A phenylalanine sits in a loop on our target, a putative transposase with a YhgA-like domain from Pedobacter, offering its aromatic ring amid polar neighbors. How should a small helical binder meet such a surface? Every structure and outcome here is computed, with no affinity measurement behind it.

The target: MSNSPVQACQYDKIIKENMNGAMPDILSGVLGIQAAKAEDLAERIQHTKERIPDQLKKITDDSGETFVLHIEWQLKNDAEMIDRMLEYRAMLRRKYRINIRQYVFFMGQMASTMVDSIEERDLKFSYRLIVLYKIDYKLFLASEKPEQKILAVLGNFNFEAPEVVLRKIIEGIKAKAEGGLAEQRYLNQLRVLVQLRNLETQFNHVMEPASTVFKEERDPYYIKGFKKGAEKERIKASSEFTERLILGTGYTNEVIAVLAGVTIAFVKAKRQAVVKKNRMKK

The starting binder: GNEDLKKEFREFARQKLAESRRLRKSGIEQLKATDDKEEMFKIFQKYKMLYAALIALVKAIGAEKTAELIREDAYAVEDAYEKRMRQ

Predicted complex (target, then binder):
Amino acid sequence: MSNSPVQACQYDKIIKENMNGAMPDILSGVLGIQAAKAEDLAERIQHTKERIPDQLKKITDDSGETFVLHIEWQLKNDAEMIDRMLEYRAMLRRKYRINIRQYVFFMGQMASTMVDSIEERDLKFSYRLIVLYKIDYKLFLASEKPEQKILAVLGNFNFEAPEVVLRKIIEGIKAKAEGGLAEQRYLNQLRVLVQLRNLETQFNHVMEPASTVFKEERDPYYIKGFKKGAEKERIKASSEFTERLILGTGYTNEVIAVLAGVTIAFVKAKRQAVVKKNRMKK
Amino acid sequence: GNEDLKKEFREFARQKLAESRRLRKSGIEQLKATDDKEEMFKIFQKYKMLYAALIALVKAIGAEKTAELIREDAYAVEDAYEKRMRQ
């Protein structure tokens, strides 16, 4: 007769009691652990959690290899991300029993601080942490697909002026969108993503109907004045900027003319006016 | 003419690179002077804007090599910021 379930439970109970009673000898003699202190921890650990991955796909690549692609999108640092990804890995491995590739895309503006690996005596685990603000925005912009171009706003601008980069992204979307409805959907998506970088003001400036006025700008900091009333303020700002360069620098008229976006004659006239003003004060 | 202007643009670019070096030093010093991570972020956002302006100025006169050197200084400030944020 085969063993009954009651006999199996009796064996488990006997083994458990012997292990508990022999624990000091087991730590030192069997496991090689020299314990200075041993404290019992809580008897129960809750195991039931339902988690829904952001993206989970089964991929067959060009070589015929099949794997599970697991992606999580993060707007801010999460100190528990490494533990969450490890939990997913165990669940996915058990369910699919094929190779699993795990990525976290950090979309936040602040510096990424999440740990992406564990190395312990009996466990090595890692996931791929992709930090979007470190990826050259031009890689996203080079895509033929508008939905990928939009991600450029989350990329590394390489210290380019934000309105210059946004203009390139918007122009790229317009060039590749399949019709006005698709274009508007992509631009609306971009409007949401610019909020993750606090670029709403810059985005609105580029999207204004008079956006072609930006091509007349020679100074990226002079982006506010592209309407008629704004053109009057742009001219005033250029004149004030020219005067500040004259008073505050040793630059020549030619350098100032290029920087302020005015003629050399304008700079010469402004310099003469400044000299005359200073002589009258003496 | 054109040769005199090119000489002046080279001198302007040189002056802007020197300014970049000073900004690098002051940016790293400011990042070291605080333990508040929100302040570190605000400091870096300020320097990011200052460097974008400086790079745009030298690119406006065609000094692309100088712009790249200035960008290297900007990345050094970013590296310092990220190191501070991870401490």

That ring is the target's Phe159, and the binder rests Phe44 and Lys48 from helix 2 against it, along with Ala74 and Tyr75 from helix 3. Helix 3 also hydrogen-bonds to this loop, to a second loop around Ala111 and to Tyr133, while helix 1 lies against the target from Tyr251 to Val255. Each mutant is made from the best design so far and compared with it.

True or false: swapping Phe9 to Tyr and Glu78 to Leu would cost the binder some of its predicted binding. False; it gains. In helix 1, Phe9 lay against the target's Val255, but the pose shifts and Tyr9 has no lasting partner. In helix 3, Glu78 grazed Tyr133 and Phe159, and Leu78 grazes only Phe159. Removing a charge beside that ring may help, though the contacts do not explain the gain. Both swaps are carried forward.

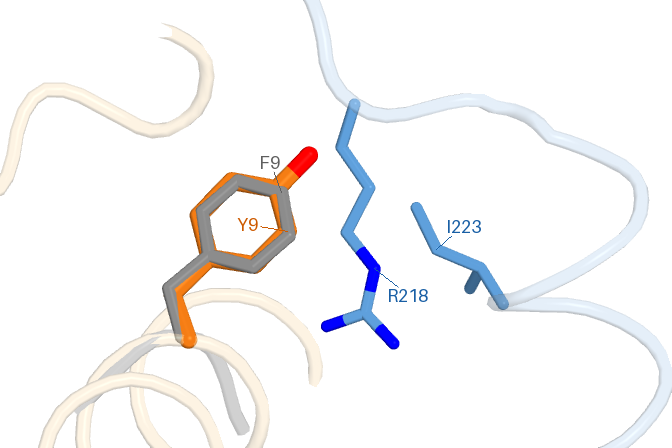
Phe9 to Tyr near the target's Arg218 and Ile223, with the old binder laid onto the new pose; in close-ups the old side chain is gray, the new one orange and the target's residues blue. Each close-up shows one of several predicted models, with close polar atoms joined by dashes; the discussion ignores those that don't recur across predictions.

Would Leu57 to Phe, together with Arg86 to Tyr, be a gain or a loss for binding? A large predicted loss. Leu57, in helix 2, touched the target's Leu259, and Arg86, at the end of helix 3, hydrogen-bonded to the backbone of Ser112. In the shifted pose neither replacement holds a contact. Arg86 did sit near the like charge of the target's Lys134, but its bond may be worth that price. We cannot divide the blame between the swaps.

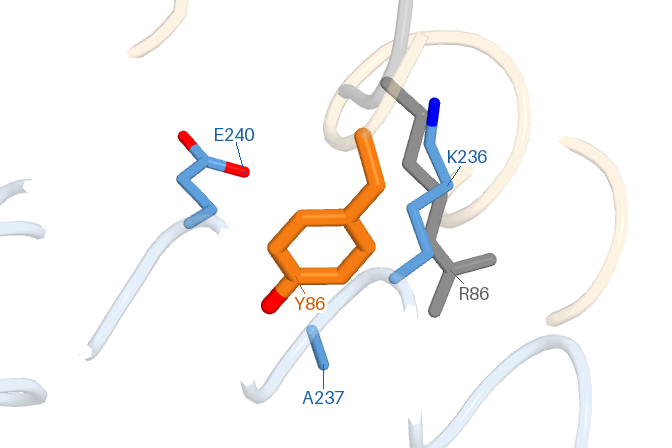
Arg86 to Tyr near the target's Lys236, Ala237 and Glu240, with the old binder laid onto the new pose.

If we introduced Leu57 to Glu and Ala60 to Arg, should we expect the binder to improve? No, expect a steep decline, with no reliable pose. Ala60 had no regular contact, while Leu57 met the target's Leu259. Two charges in this part of helix 2 plausibly suit a greasy neighbor poorly, or they may disturb the binder's own fold.

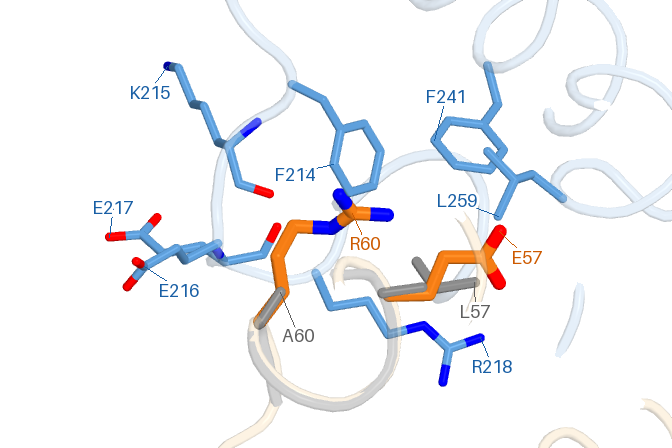
Leu57 to Glu and Ala60 to Arg, laid onto the earlier pose, with target residues including Phe214, Phe241 and Leu259.

True or false: Leu57 to Val alone would weaken predicted binding. False; binding is about the same. The shorter valine gives up the target's Leu259, while the binder shifts and its Met85 picks up Met110. The Leu259 contact therefore seems dispensable, or at least replaceable. We keep Leu57.

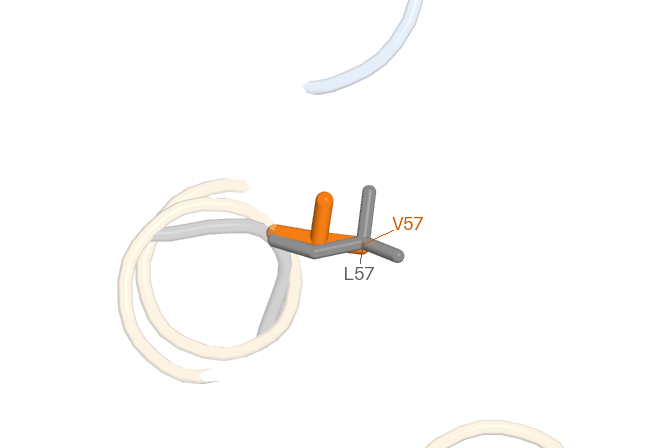
Leu57 to Val, with the old binder laid onto the new pose and no target residue close enough to draw.

Would Tyr75 to Leu with Glu82 to Tyr be a gain or a loss? A heavy predicted loss, and the binder can no longer be placed with confidence. Tyr75 both leaned on the target's Phe159 and hydrogen-bonded to Asn156 and Asn158, and a leucine side chain cannot make such bonds. Glu82 bonded to Tyr133 and formed a salt bridge with Lys134, for which tyrosine lacks the charge. Either loss could be responsible.

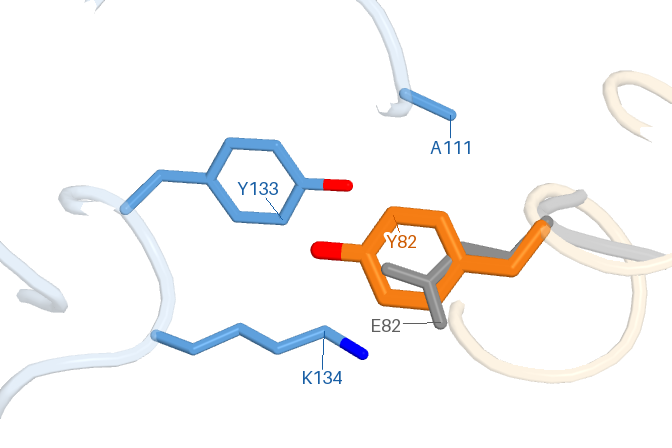
Glu82 to Tyr, laid onto the earlier pose, with the target's Ala111, Tyr133 and Lys134.

Should we expect improvement from Phe41 to Trp and Phe44 to Lys? No, expect a sharp decline, again without a trustworthy pose. These helix 2 rings served different loops, Phe41 against the target's Gln109 and Met110, and Phe44 against Phe159. Tryptophan may be too bulky for the first spot, and lysine brings a charge to what was a meeting of two rings.

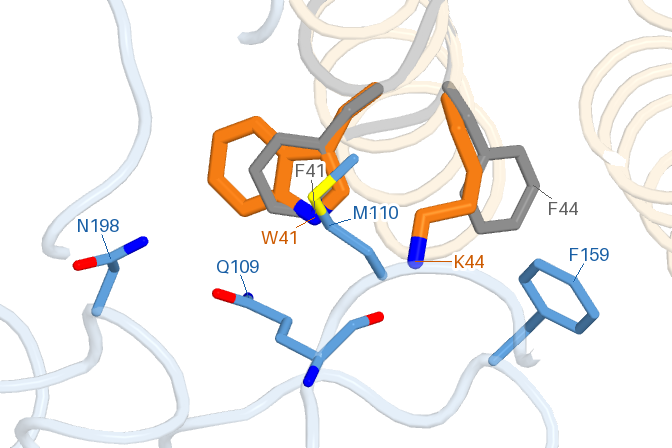
Phe41 to Trp and Phe44 to Lys, laid onto the earlier pose, with the target's Gln109, Met110, Phe159 and Asn198.

True or false: Arg71 to Phe would cost the binder some predicted binding. True, and a great deal of it. Arg71, in helix 3, donated a hydrogen bond to the backbone of the target's Asn158. Phe71 instead presses against Asn158 and Phe159, and the binder's Tyr51 and Ile55 reach Phe159 too. So we have more packing and a poorer design. Since this swap stands alone, we can infer that the arginine, probably through its backbone bond, is worth more than the added packing.

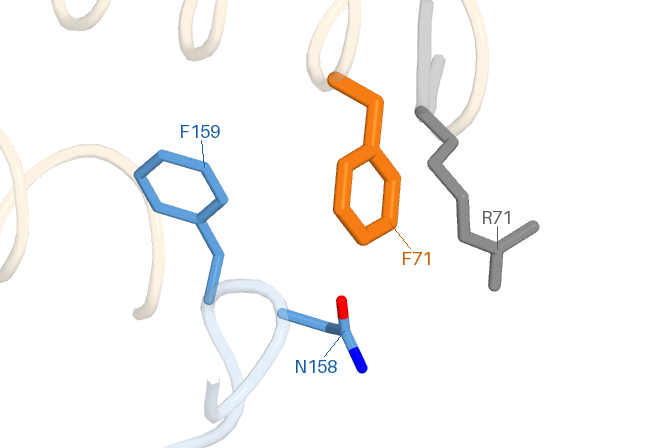
Arg71 to Phe, with the target's Asn158 and Phe159.

Would Leu50 to Ala with Tyr75 to Arg be a gain or a loss? A large loss is predicted. Position 50, in helix 2, has no steady hold on the target either way. Arg75 only brushes Phe159 and, although arginine can donate hydrogen bonds, does not reproduce those to Asn156 and Asn158. As the pose shifts, the binder's Phe44 leaves Phe159 and Glu82 loses its salt bridge. New contacts from Ile55 to Phe159 and Met85 to Met110 do not compensate. Losing the tyrosine is the likelier cause, though Ala50 could unsettle the fold.

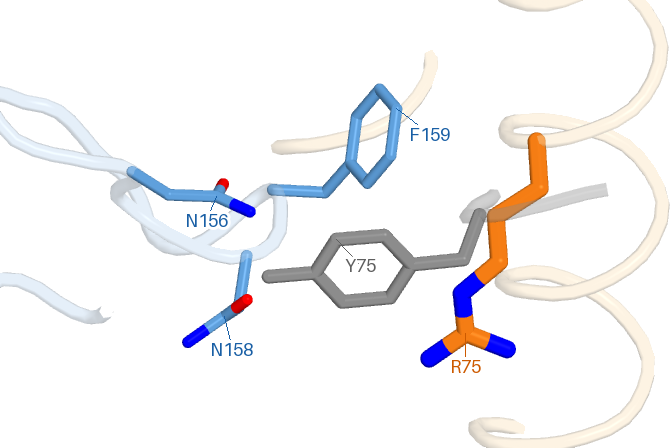
Tyr75 to Arg, with the target's Asn156, Asn158 and Phe159.

If we introduced Phe12 to Ala and Leu50 to Phe, should the binder improve? No, expect no meaningful change. Phe12, in helix 1, touched the target's Tyr251 and Val255 at the start but has no firm partner in the best design so far. The pose moves, yet neither position engages the target before or after, which may explain the tolerance. Neither swap is kept.

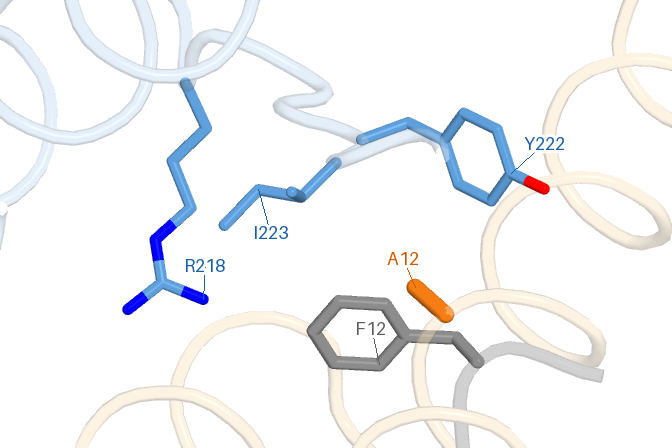
Phe12 to Ala, with the target's Arg218, Tyr222 and Ile223.

True or false: Lys46 to Tyr with Glu82 to Phe would reduce predicted binding. True; it falls steeply, and no dependable pose emerges. Lys46, in helix 2, had no regular target contact. Phenylalanine at 82 can supply neither the hydrogen bond to Tyr133 nor the charge for Lys134. Both mutants with a ring here have fared badly, which suggests the acid matters, though each carried another swap.

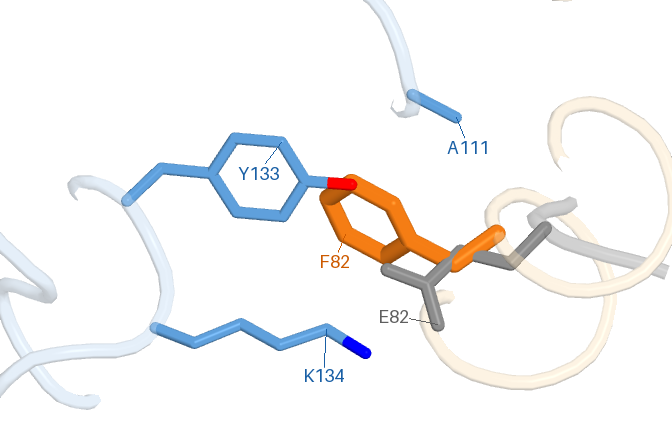
Glu82 to Phe, laid onto the earlier pose, with the target's Ala111, Tyr133 and Lys134.

Would Leu57 to Phe with Met85 to Phe be a gain or a loss? A predicted gain. Met85, near the end of helix 3, touched the target's Ala111, whereas the broad ring of Phe85 covers Met110, Ala111 and Thr113. Phe57 trades Leu259 for Ile223. In the shifted pose the binder's Ile55 meets Phe159, and Arg86 is no longer close to Lys134. Recall that Phe57 fared badly alongside Tyr86, so its companion evidently matters, though neither swap here is tested alone. We carry both forward.

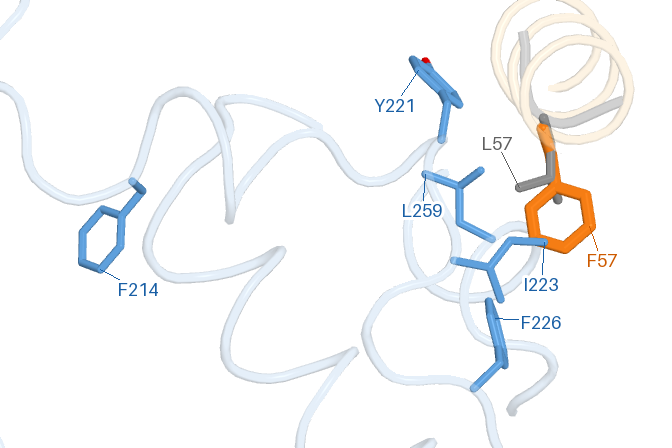
Leu57 to Phe, with the target's Phe214, Tyr221, Ile223, Phe226 and Leu259.

If we now introduced Ala52 to Ile, should we expect the binder to improve? Yes, improvement is expected. From helix 2, the alanine could only skim the target's Phe159 and Glu160. Isoleucine settles against both and against Ala161, with a shift in pose. The larger, branched side chain appears to fill spare room along the loop without removing a hydrogen-bonding group. This becomes the best design so far.

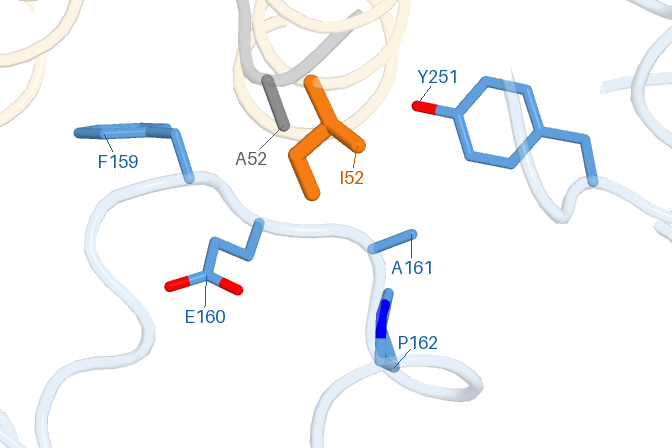
Ala52 to Ile, with the target's Phe159, Glu160, Ala161, Pro162 and Tyr251.

True or false: Tyr9 to Arg with Tyr81 to Met would cost some predicted binding. True, binding is lost. Position 9 stays without a lasting contact as the pose shifts. Tyr81, in helix 3, lay on the target's Ala111 and hydrogen-bonded to its backbone, whereas methionine has no hydroxyl and hardly reaches it. That is the more visible explanation, though Arg9 may contribute.

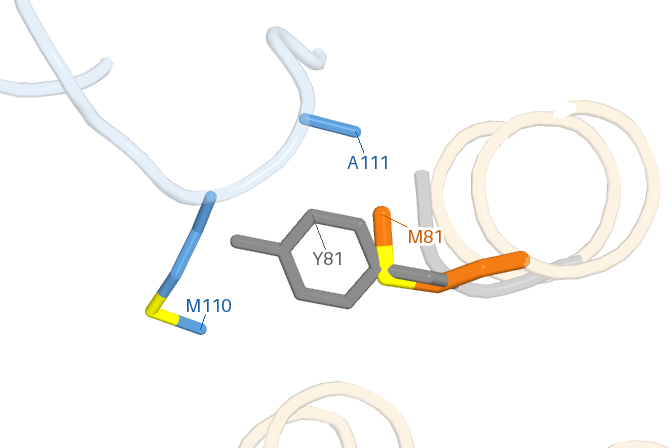
Tyr81 to Met, with the target's Met110 and Ala111.

Would Ile55 to Ala with Glu82 to Asp be a gain or a loss? A large predicted loss. In helix 2, Ala55 loses the contact isoleucine made with the target's Phe159. Asp82 keeps the hydrogen bond to Tyr133 and the salt bridge to Lys134 but no longer packs against Tyr133, and the pose shifts. Keeping the charge is thus not enough for this mutant, and lost packing at either position may be why.

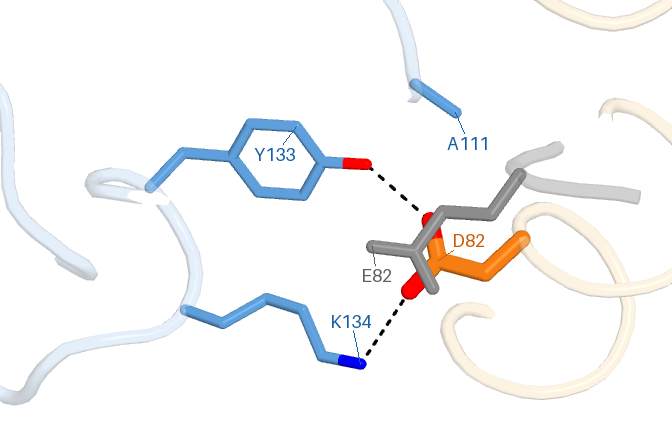
Glu82 to Asp, with the target's Ala111, Tyr133 and Lys134.

Should we expect Met49 to Tyr and Ile52 to Leu to improve the binder? No, expect a large decline. Position 49, in helix 2, has no stable target contact in either form. Leu52 keeps Glu160 and Ala161 but misses Phe159, and the binder's Phe44 also slips off that ring as the pose changes. Leucine branches farther from the backbone than isoleucine, so shape may matter here, although Tyr49 cannot be ruled out.

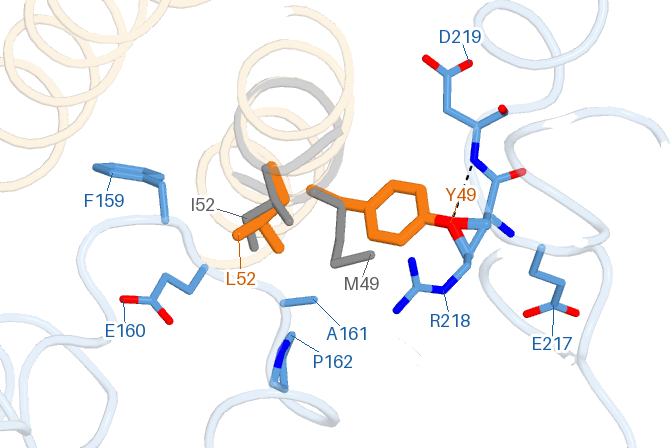
Ile52 to Leu and Met49 to Tyr near the target's Phe159 to Pro162 and Glu217 to Asp219, with the old binder laid onto the new pose.

The best design overall carries Phe9 to Tyr, Ala52 to Ile, Leu57 to Phe, Glu78 to Leu and Met85 to Phe. It is predicted to bind far better than the start, with a confidently modelled interface.

Its sequence: GNEDLKKEYREFARQKLAESRRLRKSGIEQLKATDDKEEMFKIFQKYKMLYIALIAFVKAIGAEKTAELIREDAYAVLDAYEKRFRQ

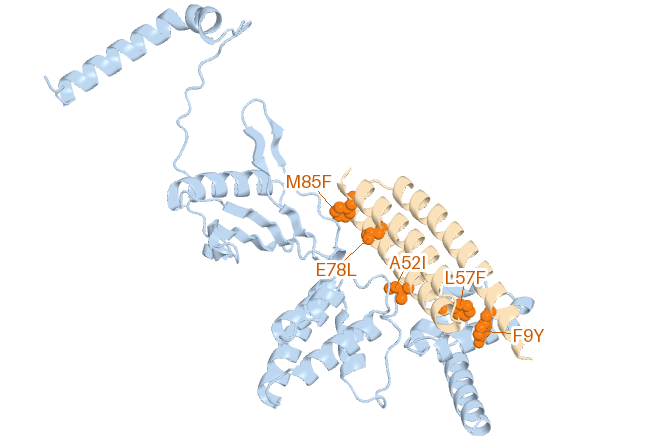
The final complex, with the target pale blue, the binder pale orange and side chains that differ from the start as orange spheres.

What, then, does this target want? The predictions favor enclosing its Phe159 with the binder's Phe44, Lys48, Ile52, Ile55, Ala74 and Tyr75, with Ile52 the one gain shown by a lone swap. They favor keeping hydrogen bonds beside that packing: Arg71 to the Asn158 backbone, Tyr75 to Asn156 and Asn158, and a full-length Glu82 to Tyr133 and Lys134. At the other loop they favor the rings of Phe41, Tyr81 and Phe85, with Tyr81 and Arg86 bonding to the backbone of Ala111 and Ser112.

The binder's outer contacts look more negotiable. In the final model Phe12 meets the target's Arg244, Ala53 meets Leu259 and Phe57 meets Phe241, and hydrophobic residues of several sizes can serve at 57. Bearing in mind that most swaps came in pairs, the predictions argue against charges at 44 and 57, against trimming or reshaping the side chains around Phe159, and against trading a well-placed hydrogen bond or salt bridge for extra hydrophobic bulk.